Client: The target is anhydro-N-acetylmuramic acid kinase from Stappiaceae: MTEDILTSERLRIVPFEDADFPLLFELHSDPEVNRYLSPGLVPMEAAEVERRLQGYVFEHRRSGLSKWKVLTREGDFIGRAGVTWMTEPDGYELGYSLKRAAWGKGYASEIATALTGWFFERTDNRYLIAFACSEHEKSLKVMRNAGFSHWFDRERHGAPCTFYRIERNEAF

My starting design is a 63-residue minibinder: MKSDPEVLREMKEVLKEYLKENGIEKYSADNARAFDREELENLLREHFPGEDVKFFLNRILYQ

Here is the predicted structure of the unmutated complex.
Amino acid sequence: MTEDILTSERLRIVPFEDADFPLLFELHSDPEVNRYLSPGLVPMEAAEVERRLQGYVFEHRRSGLSKWKVLTREGDFIGRAGVTWMTEPDGYELGYSLKRAAWGKGYASEIATALTGWFFERTDNRYLIAFACSEHEKSLKVMRNAGFSHWFDRERHGAPCTFYRIERNEAF
Amino acid sequence: MKSDPEVLREMKEVLKEYLKENGIEKYSADNARAFDREELENLLREHFPGEDVKFFLNRILYQ
């Protein structure tokens, strides 16, 4: 039985399993979900989805930090979210992708806030990174509302991106 | 011994040097993906025997 990583007001975050390929494939079959991701405004190929799923399952087993399933309290799959290590800049990066039907309900902000709190509680890391394409205004707003501060801008995968950072708050 | 972050950093440096040797001075994941996948896997396998090269290369190229 897979334990929840965390629960929030309306959501559950749960590790991926190998059998979850259909869920992740459905999510990334929507070009609008992928608009600001590496494949762009196209459906993601099955091979790439499989590569991502295998990575999420494997990384969770190795370190306990990965991208995971996002479910409603009722058990409906609405997307993926979590934290994975990146290089240049070095650090754990918070990322999420939600099904189009789940947009506009405050879920992204709920996820960002809950995962950030969970991350600092469960690890000794000093900061958490987030980034998005600079033209993805909704994602940038989510990051700012979750308490991330602008860090720098850089081109990534041929597109301008805005990088954000939130630091552990230990004083108080 | 080596943490996953350390392995990722070291493998990325090997890829950067390989691209430079092949005339590509500015590293990017897009530039690295233009090489044959098996070629990159073999390169990394030589430098990092015993590591899960397929896993780390996916993280480097498709993150």

How does it sit on the target?

Consultant: The prediction gives it no settled position. All structures and effects on binding here come from computational modelling, with nothing measured.

Client: What about the binder mutations L8F+D52N, in helix 1 and a loop?

Consultant: Neither original residue has contacts we can trust. The pair is predicted to boost binding greatly and becomes the current lead. The binder now settles with F8 against target W85 and T87, and N52 against target F58. A broad ring and an uncharged amide probably suit these aromatic surfaces, though this design cannot separate their effects.

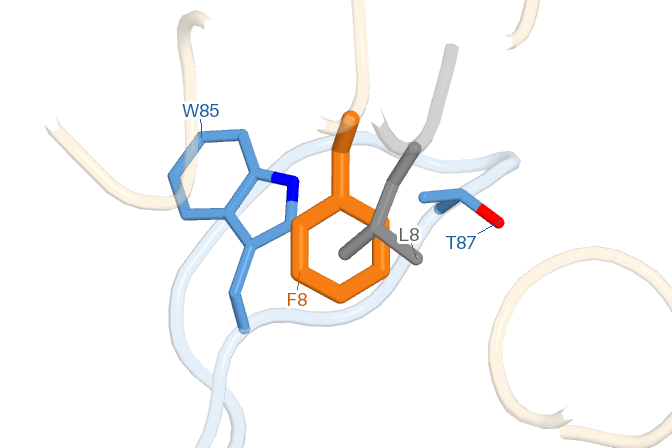
L8F beside target W85 and T87, with the old side chain gray, the new one orange and target residues blue. Here and below, any dashes link polar atoms that lie close in one sampled model; the description keeps to bonds found in a majority of the models.

Client: And F55Y+F56N, in helix 4?

Consultant: Binder F55 lies across G55, F58 and E59 of a target helix, while F56 meets target F58 and R62. The change is expected to hurt badly, leaving no reliable placement. This patch may resist more polar side chains.

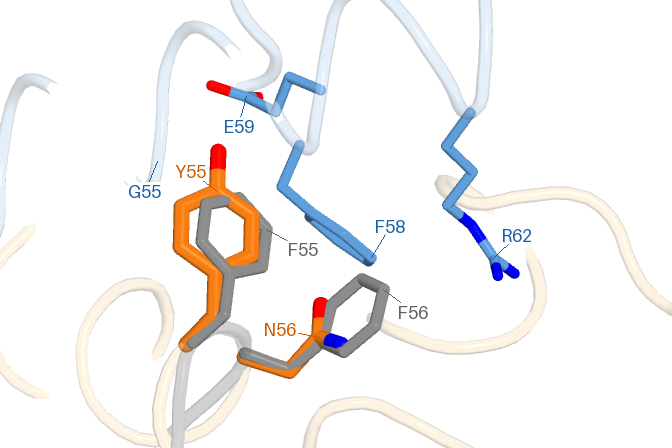
F55Y+F56N overlaid on the earlier pose, near target G55, F58, E59 and R62.

Client: How about V7Q+N52I?

Consultant: V7, in helix 1, grazes target R62, and N52 rests on target F58. Predicted binding diminishes sharply, and the docking becomes uncertain. Branched isoleucine may fit the loop poorly, but glutamine could also be responsible.

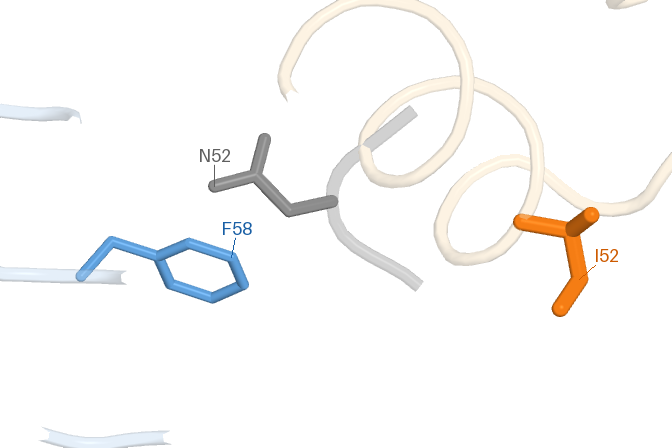
N52I overlaid on the earlier pose, beside target F58.

Client: What does A29F+N52D do?

Consultant: A29, in helix 2, just reaches target E88, while N52 contacts target F58. This is expected to hurt severely, with no dependable pose. Restoring a charge beside that ring may be costly, as may the bulk at position 29.

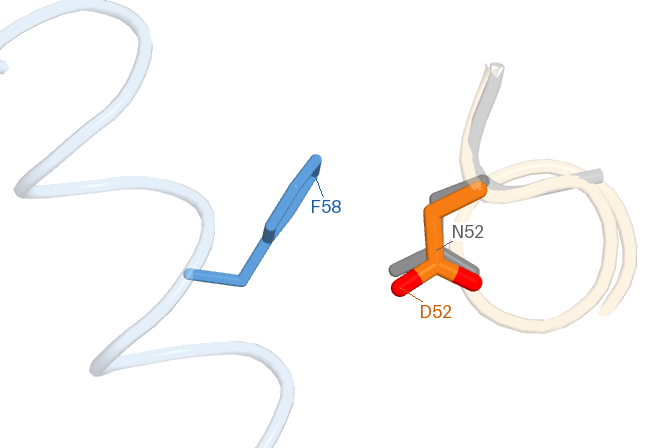
N52D beside target F58.

Client: And F8L+K12H, both in helix 1?

Consultant: F8 covers target W85 and T87; K12 touches T87 too and forms a salt bridge with target E88. The pair is predicted to diminish binding greatly. No clear interface remains, plausibly because both a ring and a dependable positive charge are gone.

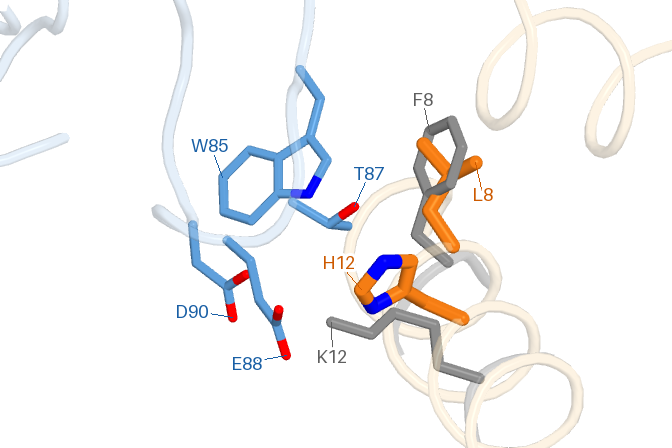
F8L+K12H near target W85, T87, E88 and D90.

Client: What about D4V, early in helix 1?

Consultant: D4 forms a salt bridge with target R62 and a hydrogen bond with S63, but lies near the target's negative E59. The mutation is expected to help, and this design becomes the current lead. V4 lightly brushes target R62, S63 and W85, while binder F56 leaves R62. Relief of charge repulsion may outweigh the lost bonds.

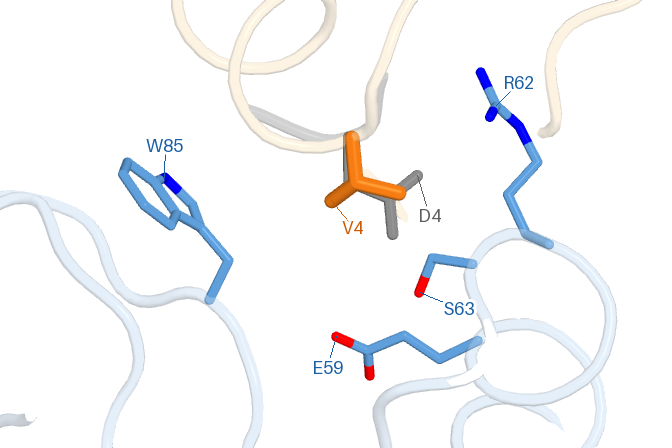
D4V among target E59, R62, S63 and W85.

Client: How does E51L fare?

Consultant: Loop residue E51 forms a salt bridge with target R62. Leucine is expected to hurt greatly, and the binder loses its defined position. Since this mutation stands alone, the charge pair looks important.

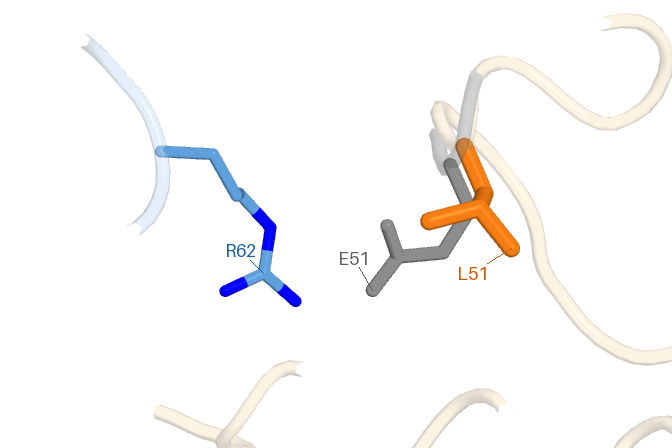
E51L overlaid on the earlier pose, beside target R62.

Client: And F55I?

Consultant: F55 spans target G55, F58 and E59. A steep drop in binding is predicted. Of those partners, I55 keeps only F58, although binder K12 gains a hydrogen bond to target T87. Glycine leaves room on the target helix that a flat ring probably fills better than a short, branched chain.

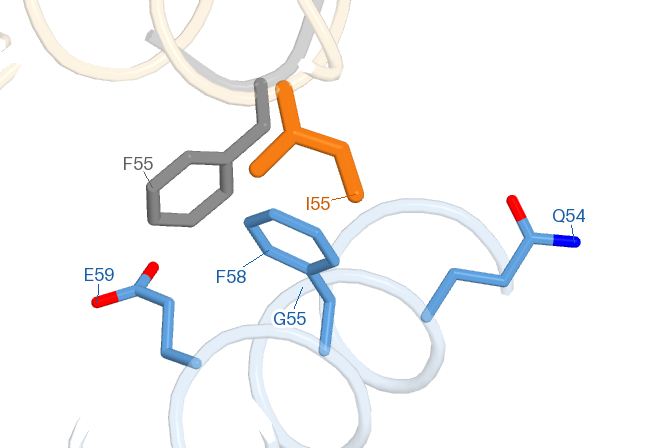
F55I against target Q54, G55, F58 and E59.

Client: What of K2W+V7Y?

Consultant: K2, in the opening loop, makes a backbone hydrogen bond with target R62, which V7 skims. These mutations are expected to hurt substantially. The placement becomes unreliable, perhaps because two large rings crowd that arginine.

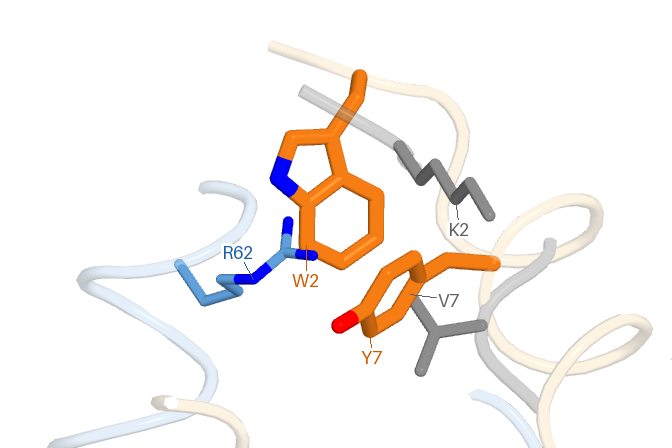
K2W+V7Y overlaid on the earlier pose, near target R62.

Client: And P5V+K12N, in helix 1?

Consultant: P5 nestles against target strand residues W85 and Y92; K12 lies along target T87 and pairs with E88. Binding is predicted to diminish greatly. V5 keeps only W85, and N12 merely brushes T87, which loses its contacts with binder F8 and Q63. Lost packing and lost charge probably both contribute.

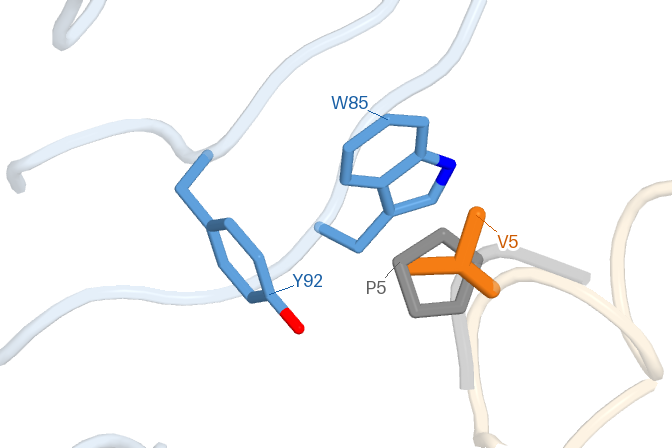
P5V beside target W85 and Y92.

Client: What happens with E51R+R59D?

Consultant: E51 pairs with target R62. R59, in helix 4, pairs with target E59 and hydrogen-bonds to the backbone of target W85. Reversing both charges is expected to hurt severely. No convincing pose survives, likely because each attraction becomes a repulsion.

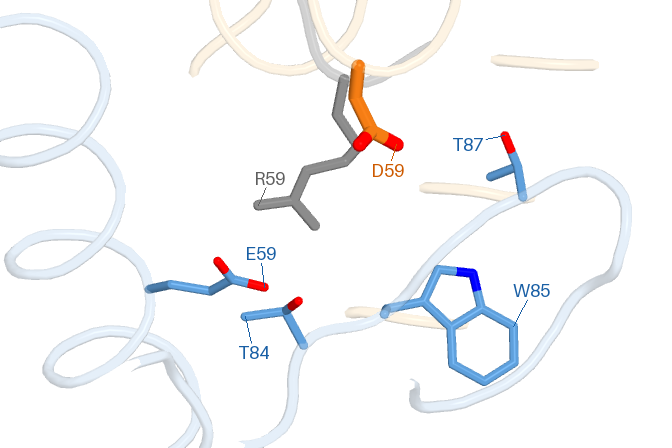
R59D overlaid on the earlier pose, near target E59, T84, W85 and T87.

Client: And F8L by itself?

Consultant: F8 leans on target W85 and T87. Returning to leucine is predicted to diminish binding sharply. L8 reaches only W85, and binder P5 loses target Y92. This isolates the value of phenylalanine, whose ring may also steady its neighbours.

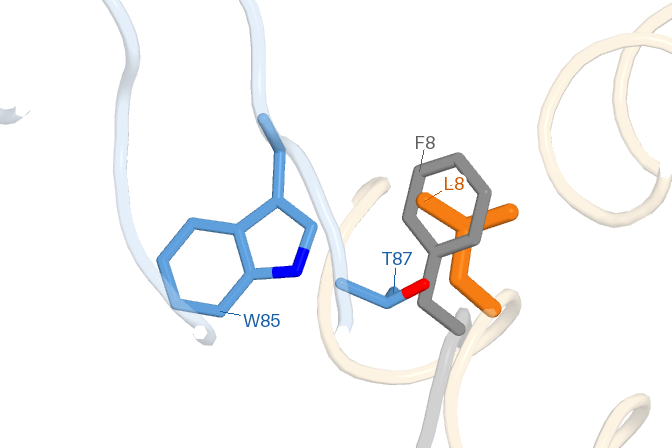
F8L beside target W85 and T87.

Client: How about Y27W+N58Y?

Consultant: Loop residue Y27 hardly reaches target E88, and N58, in helix 4, has no consistent partner. Together the mutations are predicted to boost binding, so both carry into the current lead. W27 hydrogen-bonds to E88, while Y58 lies against target R51 and hydrogen-bonds to it and to target E48. The larger side chains seem to extend the interface, though their shares are unknown.

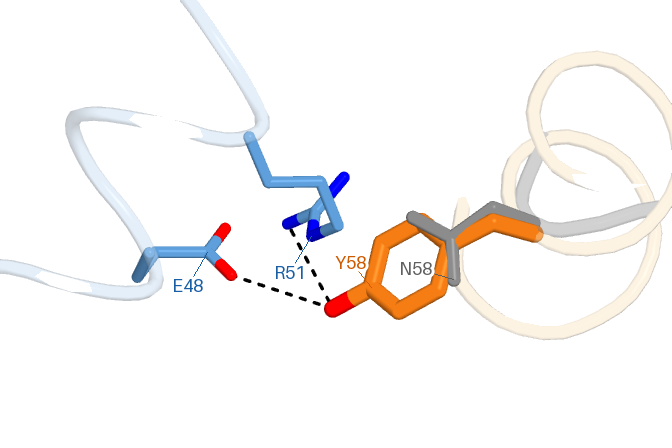
N58Y beside target E48 and R51.

Client: What about N52Y+F55A?

Consultant: Both original residues touch target F58, and F55 also covers target G55 and E59. The pair is expected to hurt badly. Y52 keeps F58 and hydrogen-bonds to target R62, but A55 makes only glancing contact. The binder shifts, and its K12 and E51 lose their salt bridges. A ring at 52 apparently cannot replace one at 55.

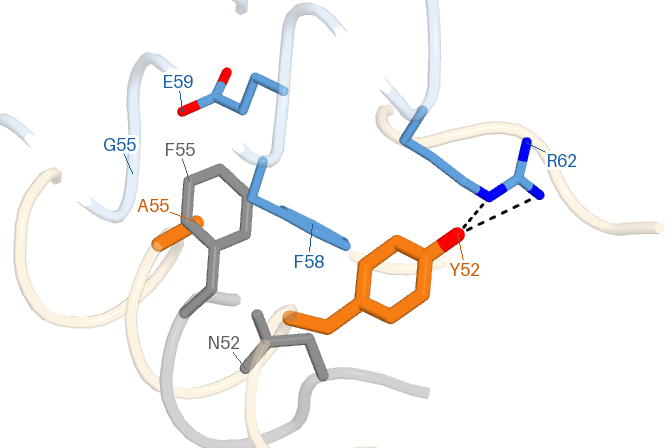
N52Y+F55A near target G55, F58, E59 and R62.

Client: And V7R+W27K?

Consultant: V7 sits at the edge of target R62, and W27 hydrogen-bonds to target E88. Predicted binding diminishes greatly, with no trustworthy pose. R7 may repel R62, and lysine may be a poor substitute for tryptophan despite the nearby acid.

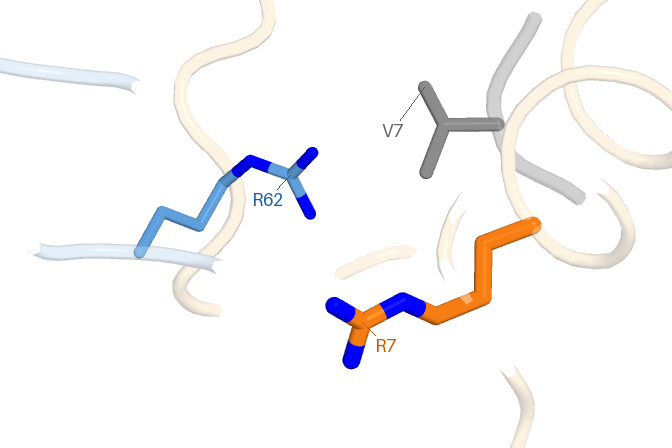
V7R beside target R62.

Client: What does K12M+R59P do?

Consultant: K12 and R59 form salt bridges with target E88 and E59 respectively, and R59 also bonds to the target's W85 backbone. This is expected to hurt severely. The interface is unresolved, plausibly because both charges vanish and proline disrupts helix 4.

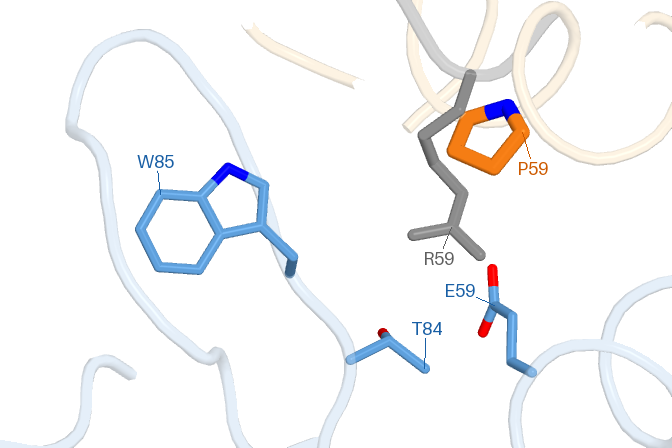
R59P near target E59, T84 and W85.

Client: How does F8I+Y58F compare?

Consultant: F8 rests on target W85 and T87, while Y58 hydrogen-bonds to target E48 and R51. The pair is predicted to diminish binding substantially. I8 only skims its partners, and binder F58 still touches R51 but loses the hydrogen bonds. A new backbone hydrogen bond from binder Y62 to target H157 apparently cannot offset the missing ring and hydroxyl.

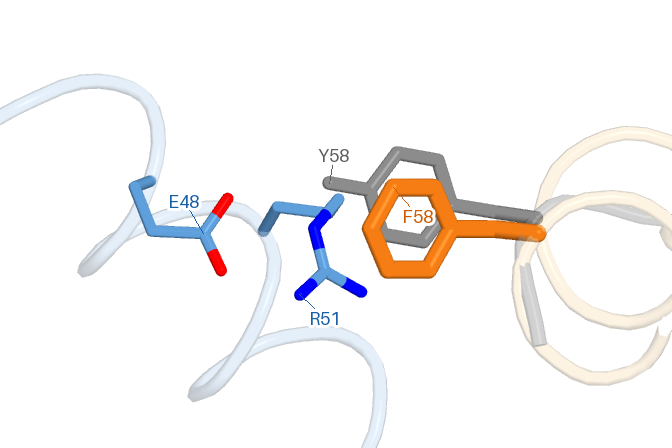
Y58F beside target E48 and R51.

Client: And K12N alone?

Consultant: K12 lies against target E88 in a salt bridge. Asparagine is expected to hurt. N12 just grazes target T87, binder F8 loses T87, and W27 loses its bond to E88. Lysine's reach and charge probably hold this target loop close.

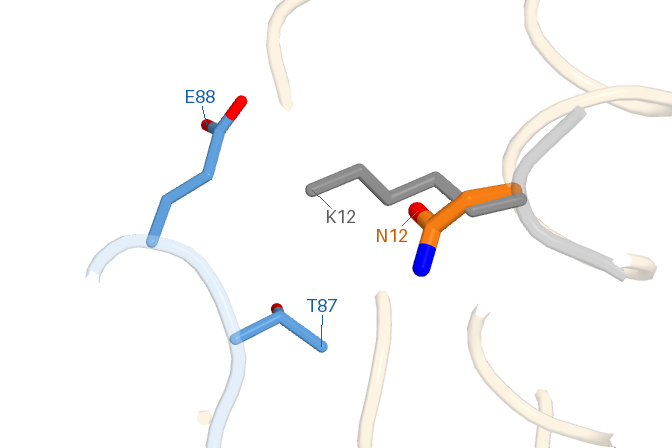
K12N beside target T87 and E88.

Client: What about F55Q+F56Y?

Consultant: Both rings press on target F58, with F55 also covering target G55 and E59. Binding is predicted to diminish greatly. Q55 hydrogen-bonds to the target's R51 backbone and Y56 to target E59, but both leave F58. Binder P5 also loses target Y92, and binder Y58 loses target E48. New polar bonds, even with some contacts gained elsewhere, seem a poor trade for aromatic packing.

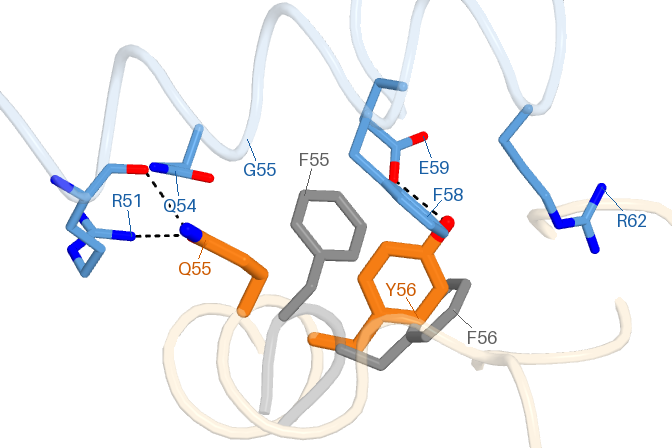
F55Q+F56Y near target R51, G55, F58 and E59.

Client: Which design ranks highest overall?

Consultant: The one carrying D4V+L8F+Y27W+D52N+N58Y, which has a confidently modelled interface and is predicted to bind far better than the start: MKSVPEVFREMKEVLKEYLKENGIEKWSADNARAFDREELENLLREHFPGENVKFFLYRILYQ

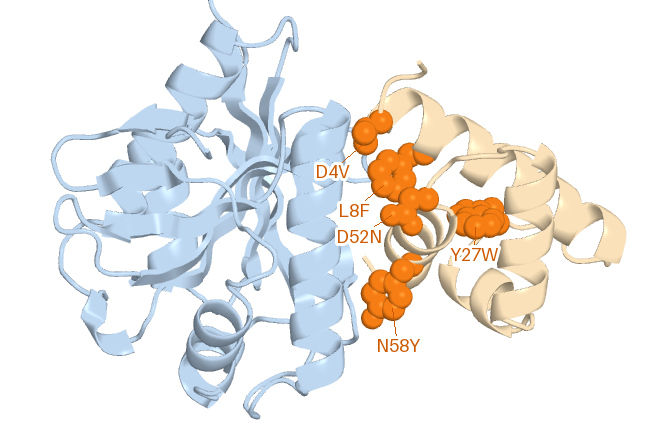
The whole complex, with the target pale blue, the binder pale orange and side chains that differ from the start as orange spheres.

Client: So what does this target want from a binder?

Consultant: The predictions favor phenylalanine at binder position 8, against target W85 and T87, and at 55, across target G55, F58 and E59. They also favor an acid at 51 for target R62 and a long, positive side chain at 12 for target E88. At 4, uncharged valine is preferred to aspartate near target E59. Single mutations support each of these.

The evidence elsewhere comes from paired mutations and is less certain. It favors binder P5 against target W85 and Y92, N52 and F56 around target F58, and R59 opposite target E59. It also favors rings that can hydrogen-bond: W27 toward target E88, and Y58 toward target E48 and R51.

The predictions argue against shrinking the central rings, trading them for polar groups, or removing or reversing the charges at binder positions 12, 51 and 59. More tentatively, they discourage larger side chains at 7 and proline within helix 4.